The site on the small ribosomal subunit protein uS8 from the Parcubacteria group posed a mixed chemical problem. Acidic and basic side chains lay alongside tyrosine, proline and methionine, so a binder had to cover nonpolar surface without leaving buried polar groups unpaired.

Target sequence: MTDPIRDMFTRIRNAQAVSKKTVTLPFSKFKWQILKVLKDEHYVEEFIRRGRKNKKFIEVVLGYDEESRPRISSIEPMSKQSRRMYWGVADMRPARSGMGIYVVSTSKGVMSSYVAKKMNVGGEVICEIW

Starting nanobody sequence: QVQLVESGGGLVQAGGSLRLSCAASGAGYTFLIMTWFRQAPGKEREFVAAVYESPDVTTYLPSVKGRFTISRDNAKNTVYLQMSSLKPEDTAVYYCGGRAINIEKPGTVRNYWGQGTQVTVSS

Co-folded model of the target and the binder:
């Protein structure tokens, strides 16, 4: 697995494409922090830690609207291993659809672009979601 | 069912001002974000400004920052775009959009779009 965060996004997209209720991911603290933002922004329904002490997983409960459409229309990585993308507070904006978010890793935690703007912090832009 | 209705468009001379309104109808929804976009003939739709549930959190397209002000009135479920120092390049159909959550069925989230209002800036 070359990029575990890109892998997470791919697994979520693939699961939504076939209308699965859940998708399972290898655990990491960074994934957990990203998923908390996705849940707080109503893109996923829930996420739960499962498994043993030495082999942990995250079960993500996917969200669908009243017409059974996925709540996530697009989730795209923004930073690459070879080129990290960083934004200051002035760069924080909605996703290109006008109603989405960016997930940002800051010194004060992983949060949405609008929470980062409210808290007056910049950070590394992880993904665009809408 | 939520509906977004824009108003306040029209013809204005360059340097002038115009105030757009977008009224959201429908009980039982709260808007997490309300957004203005625009589309000029032959061009792709462009983000203009957004305001979040907390009205002091706003974001603007760089080319309109300092000239346009977005605001919202949560009691009226209405978002406004105050446009000043208008230029011919601001000519477009302006659309309102919003991401709303159903208060009675938490976890039901949907994006809504208005029909648009024409803004024409003449030189």
């Amino acid at each position: 697995m070359t990029d575990p965060i890109r892998d997470m996004f791919t697994r979520i997209r693939n699961a939504q494409a076939v209308s699965k209720k859940t998708v399972t991911l290898p655990f990491s603290k960074f994934k957990w922090q990203i998923l908390k933002v996705l849940k707080d922004e109503h893109y996923v329904e829930e996420f739960i830690r499962r498994g043993r002490k030495n082999k942990k997983f995250i079960e993500v409960v996917l969200g669908y609207d009243e017409e059974s459409r996925p709540r996530i229309s697009s989730i795209e990585p923004m930073s690459k291993q070879s080129r990290r993308m960083y934004w200051g507070v002035a760069d924080m904006r909605p996703a290109r659809s006008g109603m989405g978010i960016y997930v940002v890793s800051t010194s004060k935690g992983v949060m949405s672009s609008y929470v980062a703007k409210k808290m007056n912090v910049g950070g590394e832009v992880i993904c665009e979601i809408w | 069912q939520v509906q977004l209705v824009e108003s306040g468009g029209g013809l204005v001379q360059a340097g002038g001002s115009l105030r757009l309104s977008c009224a959201a109808s429908g009980a039982g929804y709260t808007f997490l974000i309300m957004t203005w976009f625009r589309q000029a003939p032959g061009k792709e739709r462009e983000f203009v400004a957004a305001v979040y549930e907390s009205p002091d959190v706003t974001t603007y397209l760089p080319s309109v920052k300092g000239r346009f002000t977005i605001s919202r009135d949560n009691a009226k479920n209405t978002v406004y775009l105050q446009m000043s120092s208008l230029k011919p390049e601001d000519t477009a159909v302006y659309y309102c959009g919003g991401r709303a959550i159903n208060i009675e069925k938490p976890g039901t989230v949907r994006n809504y779009w208005g029909q648009g209002t024409q803004v024409t800036v003449s030189s």

All structures and binding outcomes described here were computed by a predictive model rather than measured. Residues were numbered sequentially along each chain, not by an antibody scheme.

In the starting design, the binder's CDR1, CDR2 and framework covered target P94, G98 and M99 and the helix carrying Y114, while CDR3 reached target E41 to Y43, R71 and M99. Each trial mutated the best design so far, called the parent.

## Trial 1: positions 98, 99 and 101

The binder mutations were G to T at position 98, R to L at position 99 and I to Q at position 101, all in CDR3. The glycine had grazed target M99, and the isoleucine had rested against target H42. The arginine had hydrogen-bonded to the backbone of target E41 and contacted target Y43 and M99.

The variant was predicted to bind far less avidly than the parent. It had no reliable pose. Loss of the arginine's hydrogen bond was a plausible cause, though the mutations were not separated.

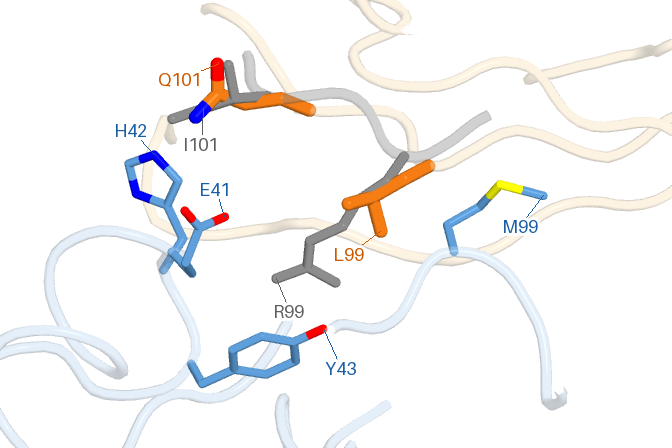
R to L at position 99 and I to Q at position 101, with old side chains gray, new ones orange, and target E41, H42, Y43 and M99 blue. These views use one predicted model apiece and draw its polar contacts as dashes; the description keeps to bonds found in a majority of the models.

## Trial 2: positions 98, 99 and 112

CDR3 received G to V at position 98, R to L at position 99 and Y to I at position 112. The glycine and tyrosine had only brushed target M99, whereas the arginine had engaged target E41, Y43 and M99.

The binder with these mutations was expected to bind much less avidly than the parent. It could not be placed with confidence. Suspicion again fell on the leucine, whose side chain cannot donate a hydrogen bond.

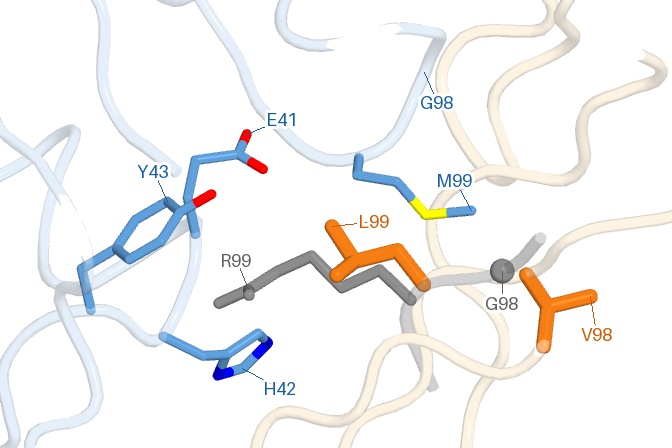
R to L at position 99 and G to V at position 98, near target E41, Y43 and M99.

## Trial 3: position 32

The mutation L to F at position 32 replaced a CDR1 residue in marginal contact with target H42.

Weaker binding was computed for this mutation. The phenylalanine lay more fully against target H42, so the contacts did not explain the decline.

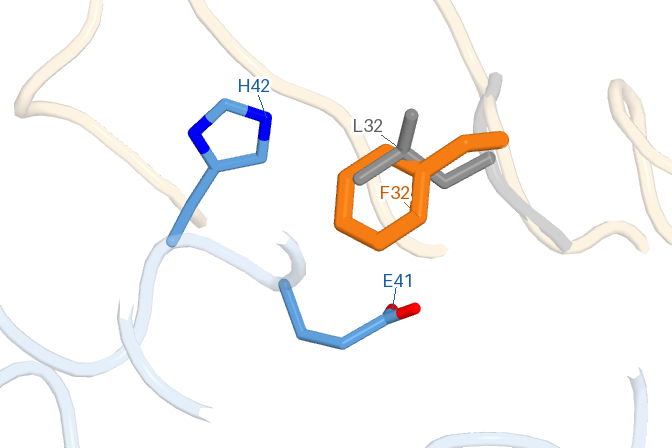
L to F at position 32, beside target E41 and H42.

## Trial 4: positions 52, 57 and 99

This trial combined Y to H at position 52, V to P at position 57 and R to D at position 99. In CDR2, the tyrosine had contacted target Y114, and the valine target K117 and K118. The arginine had bonded to the target E41 backbone.

The variant was predicted to bind far less avidly than the parent, and no dependable complex emerged. An aspartate near target E41 may have been repelled, although the CDR2 mutations could also have contributed.

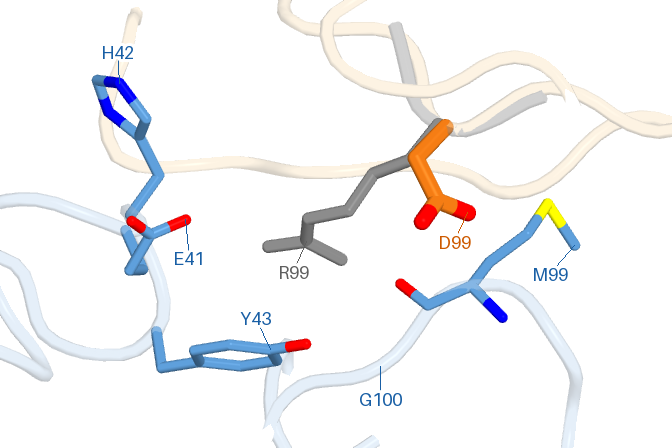
R to D at position 99, overlaid on the parent's pose, with target E41, H42, Y43 and M99.

## Trial 5: positions 97, 107 and 112

The CDR3 mutations were G to V at position 97, G to S at position 107 and Y to L at position 112. Binder G97 and Y112 had skimmed target M99, and the backbone of binder G107 had hydrogen-bonded to target R71.

This binder was expected to bind less avidly than the parent. Its placement was uncertain, and no single mutation could be blamed.

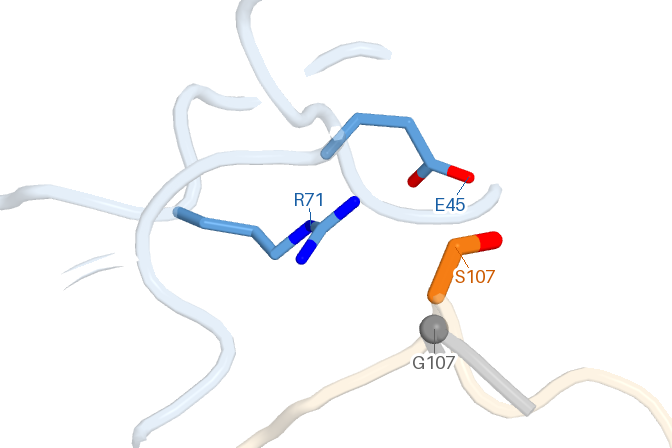
G to S at position 107, with target E45 and R71.

## Trial 6: positions 59, 102 and 107

T to M at position 59 in CDR2 accompanied N to G at position 102 and G to R at position 107 in CDR3. The threonine had contacted target R93 and P94, the asparagine had no steady partner, and the glycine backbone had bonded to target R71.

Tighter binding was computed, and all three mutations were carried forward. Binder M59 kept the threonine's contacts and added target M92, Y114 and K117, while binder G102 remained unengaged and R107 retained the backbone bond. Elsewhere, binder L32 gained contact with target H42 and binder F37 with target M99. Binder V109 shifted from target H42 to R71, and binder A50 left target P94. The long, flexible methionine probably covered nonpolar surface beyond threonine's reach, but its contribution was not isolated.

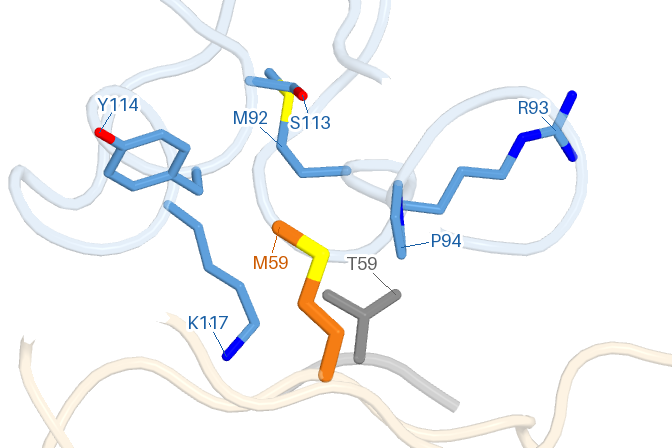
T to M at position 59, among target M92, R93, P94, Y114 and K117.

## Trial 7: position 106

The mutation P to T at position 106 altered a CDR3 residue with no persistent target contact.

The variant was predicted to bind less avidly than the new parent. The threonine also found no partner. Binder R99 gained a hydrogen bond to target Y43, but binder V109 lost contact with target R71. Proline restricts the backbone, so in this parent it may have helped position the loop.

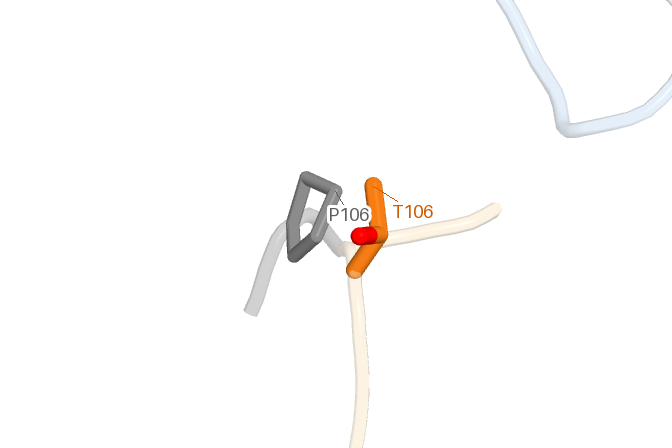
P to T at position 106, with no target residue near enough to draw.

## Trial 8: positions 32, 35 and 99

The mutations were L to M at position 32, T to Y at position 35 and R to A at position 99. In CDR1, the leucine had contacted target H42, and the threonine had sat against target G98, hydrogen-bonded to its backbone. The arginine had engaged target E41 and Y43.

The resulting binder was expected to bind far less avidly than the parent. It lacked a credible pose, perhaps because two side chains that bonded to target backbone had been replaced together.

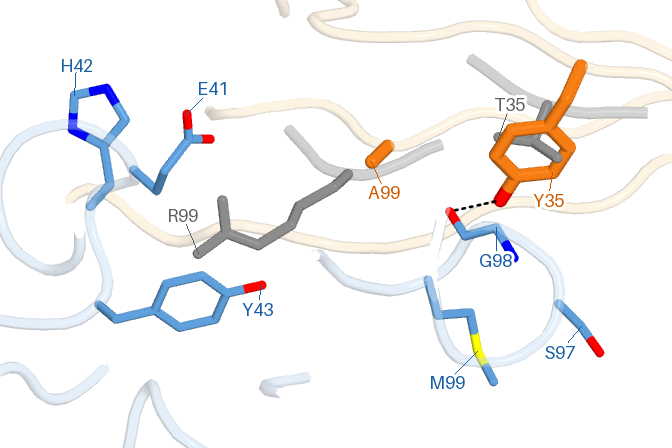
T to Y at position 35 and R to A at position 99, with target E41, Y43, G98 and M99.

## Trial 9: position 35

T to Y at position 35 was made alone, replacing the threonine bonded to the target G98 backbone.

Much weaker binding was computed, with no trustworthy pose. This mutation therefore sufficed for a large predicted loss. A small hydroxyl side chain can approach a glycine-containing loop closely, whereas tyrosine was probably too bulky.

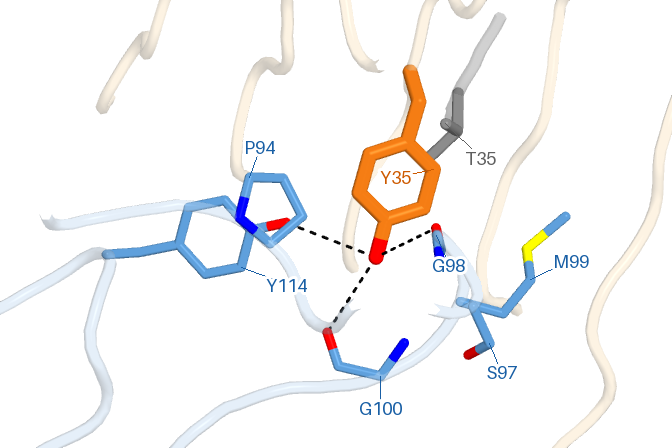
T to Y at position 35, facing target P94, S97, G98 and M99.

## Trial 10: position 99

R to M at position 99 replaced only the arginine that had bonded to the target E41 backbone and leaned on target Y43.

The variant was predicted to bind far less avidly than the parent and could not be reliably positioned. Methionine preserves much of arginine's length but neither its charge nor its hydrogen-bond donors, suggesting that the polar tip mattered.

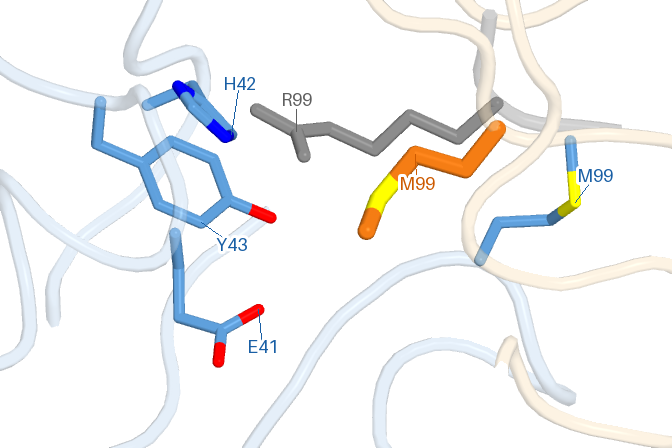
R to M at position 99, with target E41, H42, Y43 and M99.

## Trial 11: positions 35, 97 and 101

T to Y at position 35 was joined by G to N at position 97 and I to L at position 101. The original residues had, respectively, bonded to target G98, grazed target M99 and contacted target H42.

This binder was expected to bind much less avidly than the parent. No convincing pose was found. The tyrosine alone could have accounted for the result, and the other mutations did not rescue it.

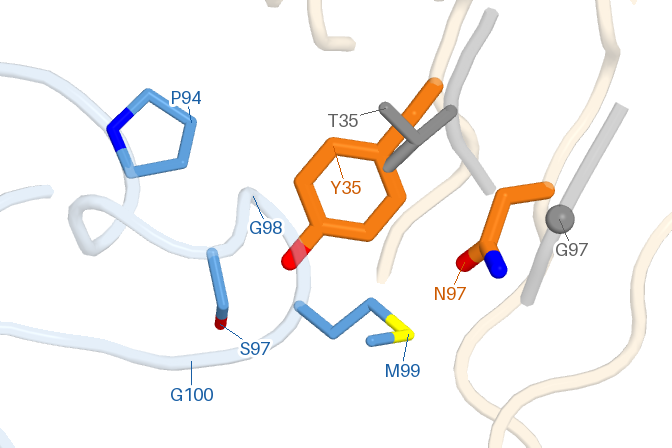
T to Y at position 35 and G to N at position 97, near target S97, G98 and M99.

## Trial 12: position 99

The single mutation R to A at position 99 replaced the binder's partner for target E41 and Y43.

Far weaker binding was computed, and the bound arrangement was unresolved. Since both alanine and methionine fared poorly, loss of the arginine's interactions was a likelier explanation than crowding.

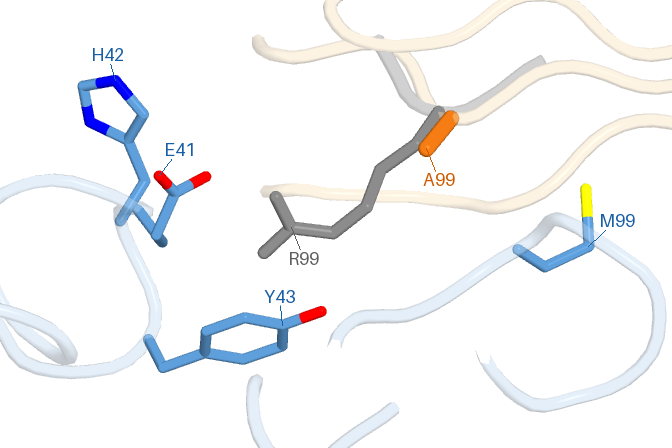
R to A at position 99, with target E41, H42, Y43 and M99.

## Trial 13: positions 98, 99 and 112

CDR3 received G to N at position 98, R to N at position 99 and Y to F at position 112. The glycine and tyrosine had lightly touched target M99, and the arginine had engaged target E41 and Y43.

The variant was predicted to bind far less avidly than the parent, with no well-defined pose. Asparagine can donate hydrogen bonds but is neutral and was probably too short to replace arginine. The effects of the other mutations remained unknown.

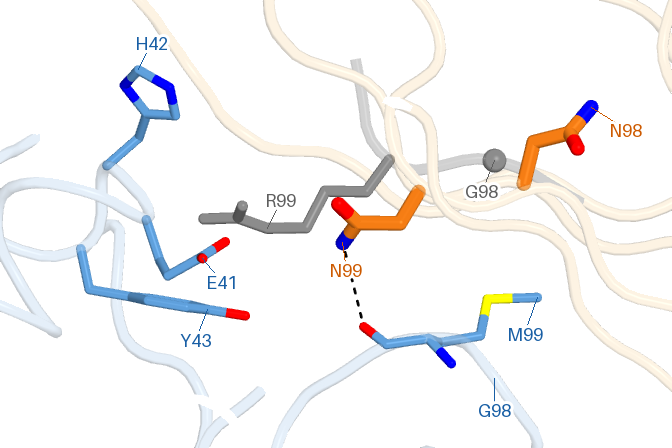
R to N at position 99 and G to N at position 98, near target E41, Y43 and M99.

## Trial 14: position 52

Y to R at position 52 replaced the CDR2 tyrosine that had rested against target Y114.

The binder with this mutation was expected to bind more avidly than the parent, and it was carried forward. The arginine kept the contact with target Y114 and formed a salt bridge with target E41. Binder T35 moved its hydrogen bond from the backbone of target G98 to that of S97 and gained contact with target M99. Binder F47 reached target S97, while binder L32 and F37 lost target H42 and G98, respectively. Arginine probably suited the position because it could lie against an aromatic ring while pairing with a nearby carboxylate.

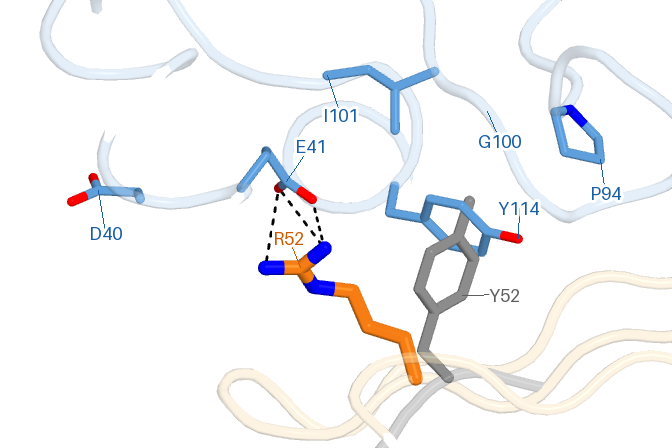
Y to R at position 52, with target D40, E41, P94 and Y114.

## Trial 15: positions 54, 56 and 106

S to T at position 54 and D to K at position 56, both in CDR2, accompanied P to T at position 106. Only the aspartate had made a steady contact, a backbone hydrogen bond to target K118.

Computed binding was essentially unaltered, and the parent was retained. Neither threonine engaged the target, the lysine only brushed target K118, and binder R110 lost a salt bridge with target E66. The contacts did not explain why these losses, or the proline replacement that had been unfavorable in trial 7, were tolerated.

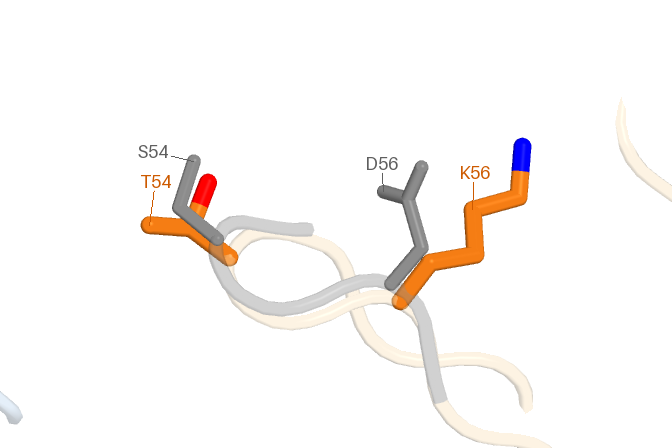
D to K at position 56 and S to T at position 54, with no target residue near enough to draw.

## The best design and the target's preferences

The best design came from trial 14. It carried Y to R at position 52, T to M at position 59, N to G at position 102 and G to R at position 107. It was predicted to bind far more avidly than the starting design, and its interface was modelled with moderate confidence.

Final sequence: QVQLVESGGGLVQAGGSLRLSCAASGAGYTFLIMTWFRQAPGKEREFVAAVRESPDVTMYLPSVKGRFTISRDNAKNTVYLQMSSLKPEDTAVYYCGGRAIGIEKPRTVRNYWGQGTQVTVSS

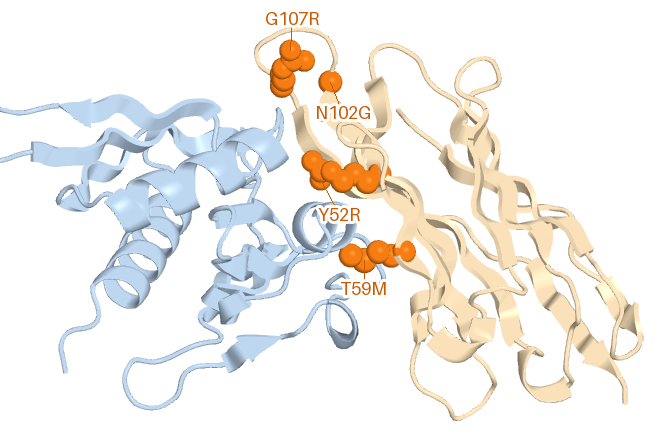
The final complex, with the target pale blue, the binder pale orange and side chains differing from the start as orange spheres.

The predictions favored two binder arginines around target E41: R99 bonded to its backbone, and R52 paired with its side chain while contacting target Y114. They also favored the small, hydrogen-bonding T35 against the target loop from S97 to M99, supported by binder framework aromatics F37, F47 and W113. A long nonpolar side chain at binder position 59 appeared to suit the surface around target P94 and Y114, although it was tested only in combination. In CDR3, the R107 backbone bonded to target R71, and R110, which was never mutated, paired with target D65 and E66.

The predictions argued most strongly against replacing binder R99 or placing tyrosine at position 35. Phenylalanine at position 32 and, on its own, threonine at position 106 carried smaller predicted penalties.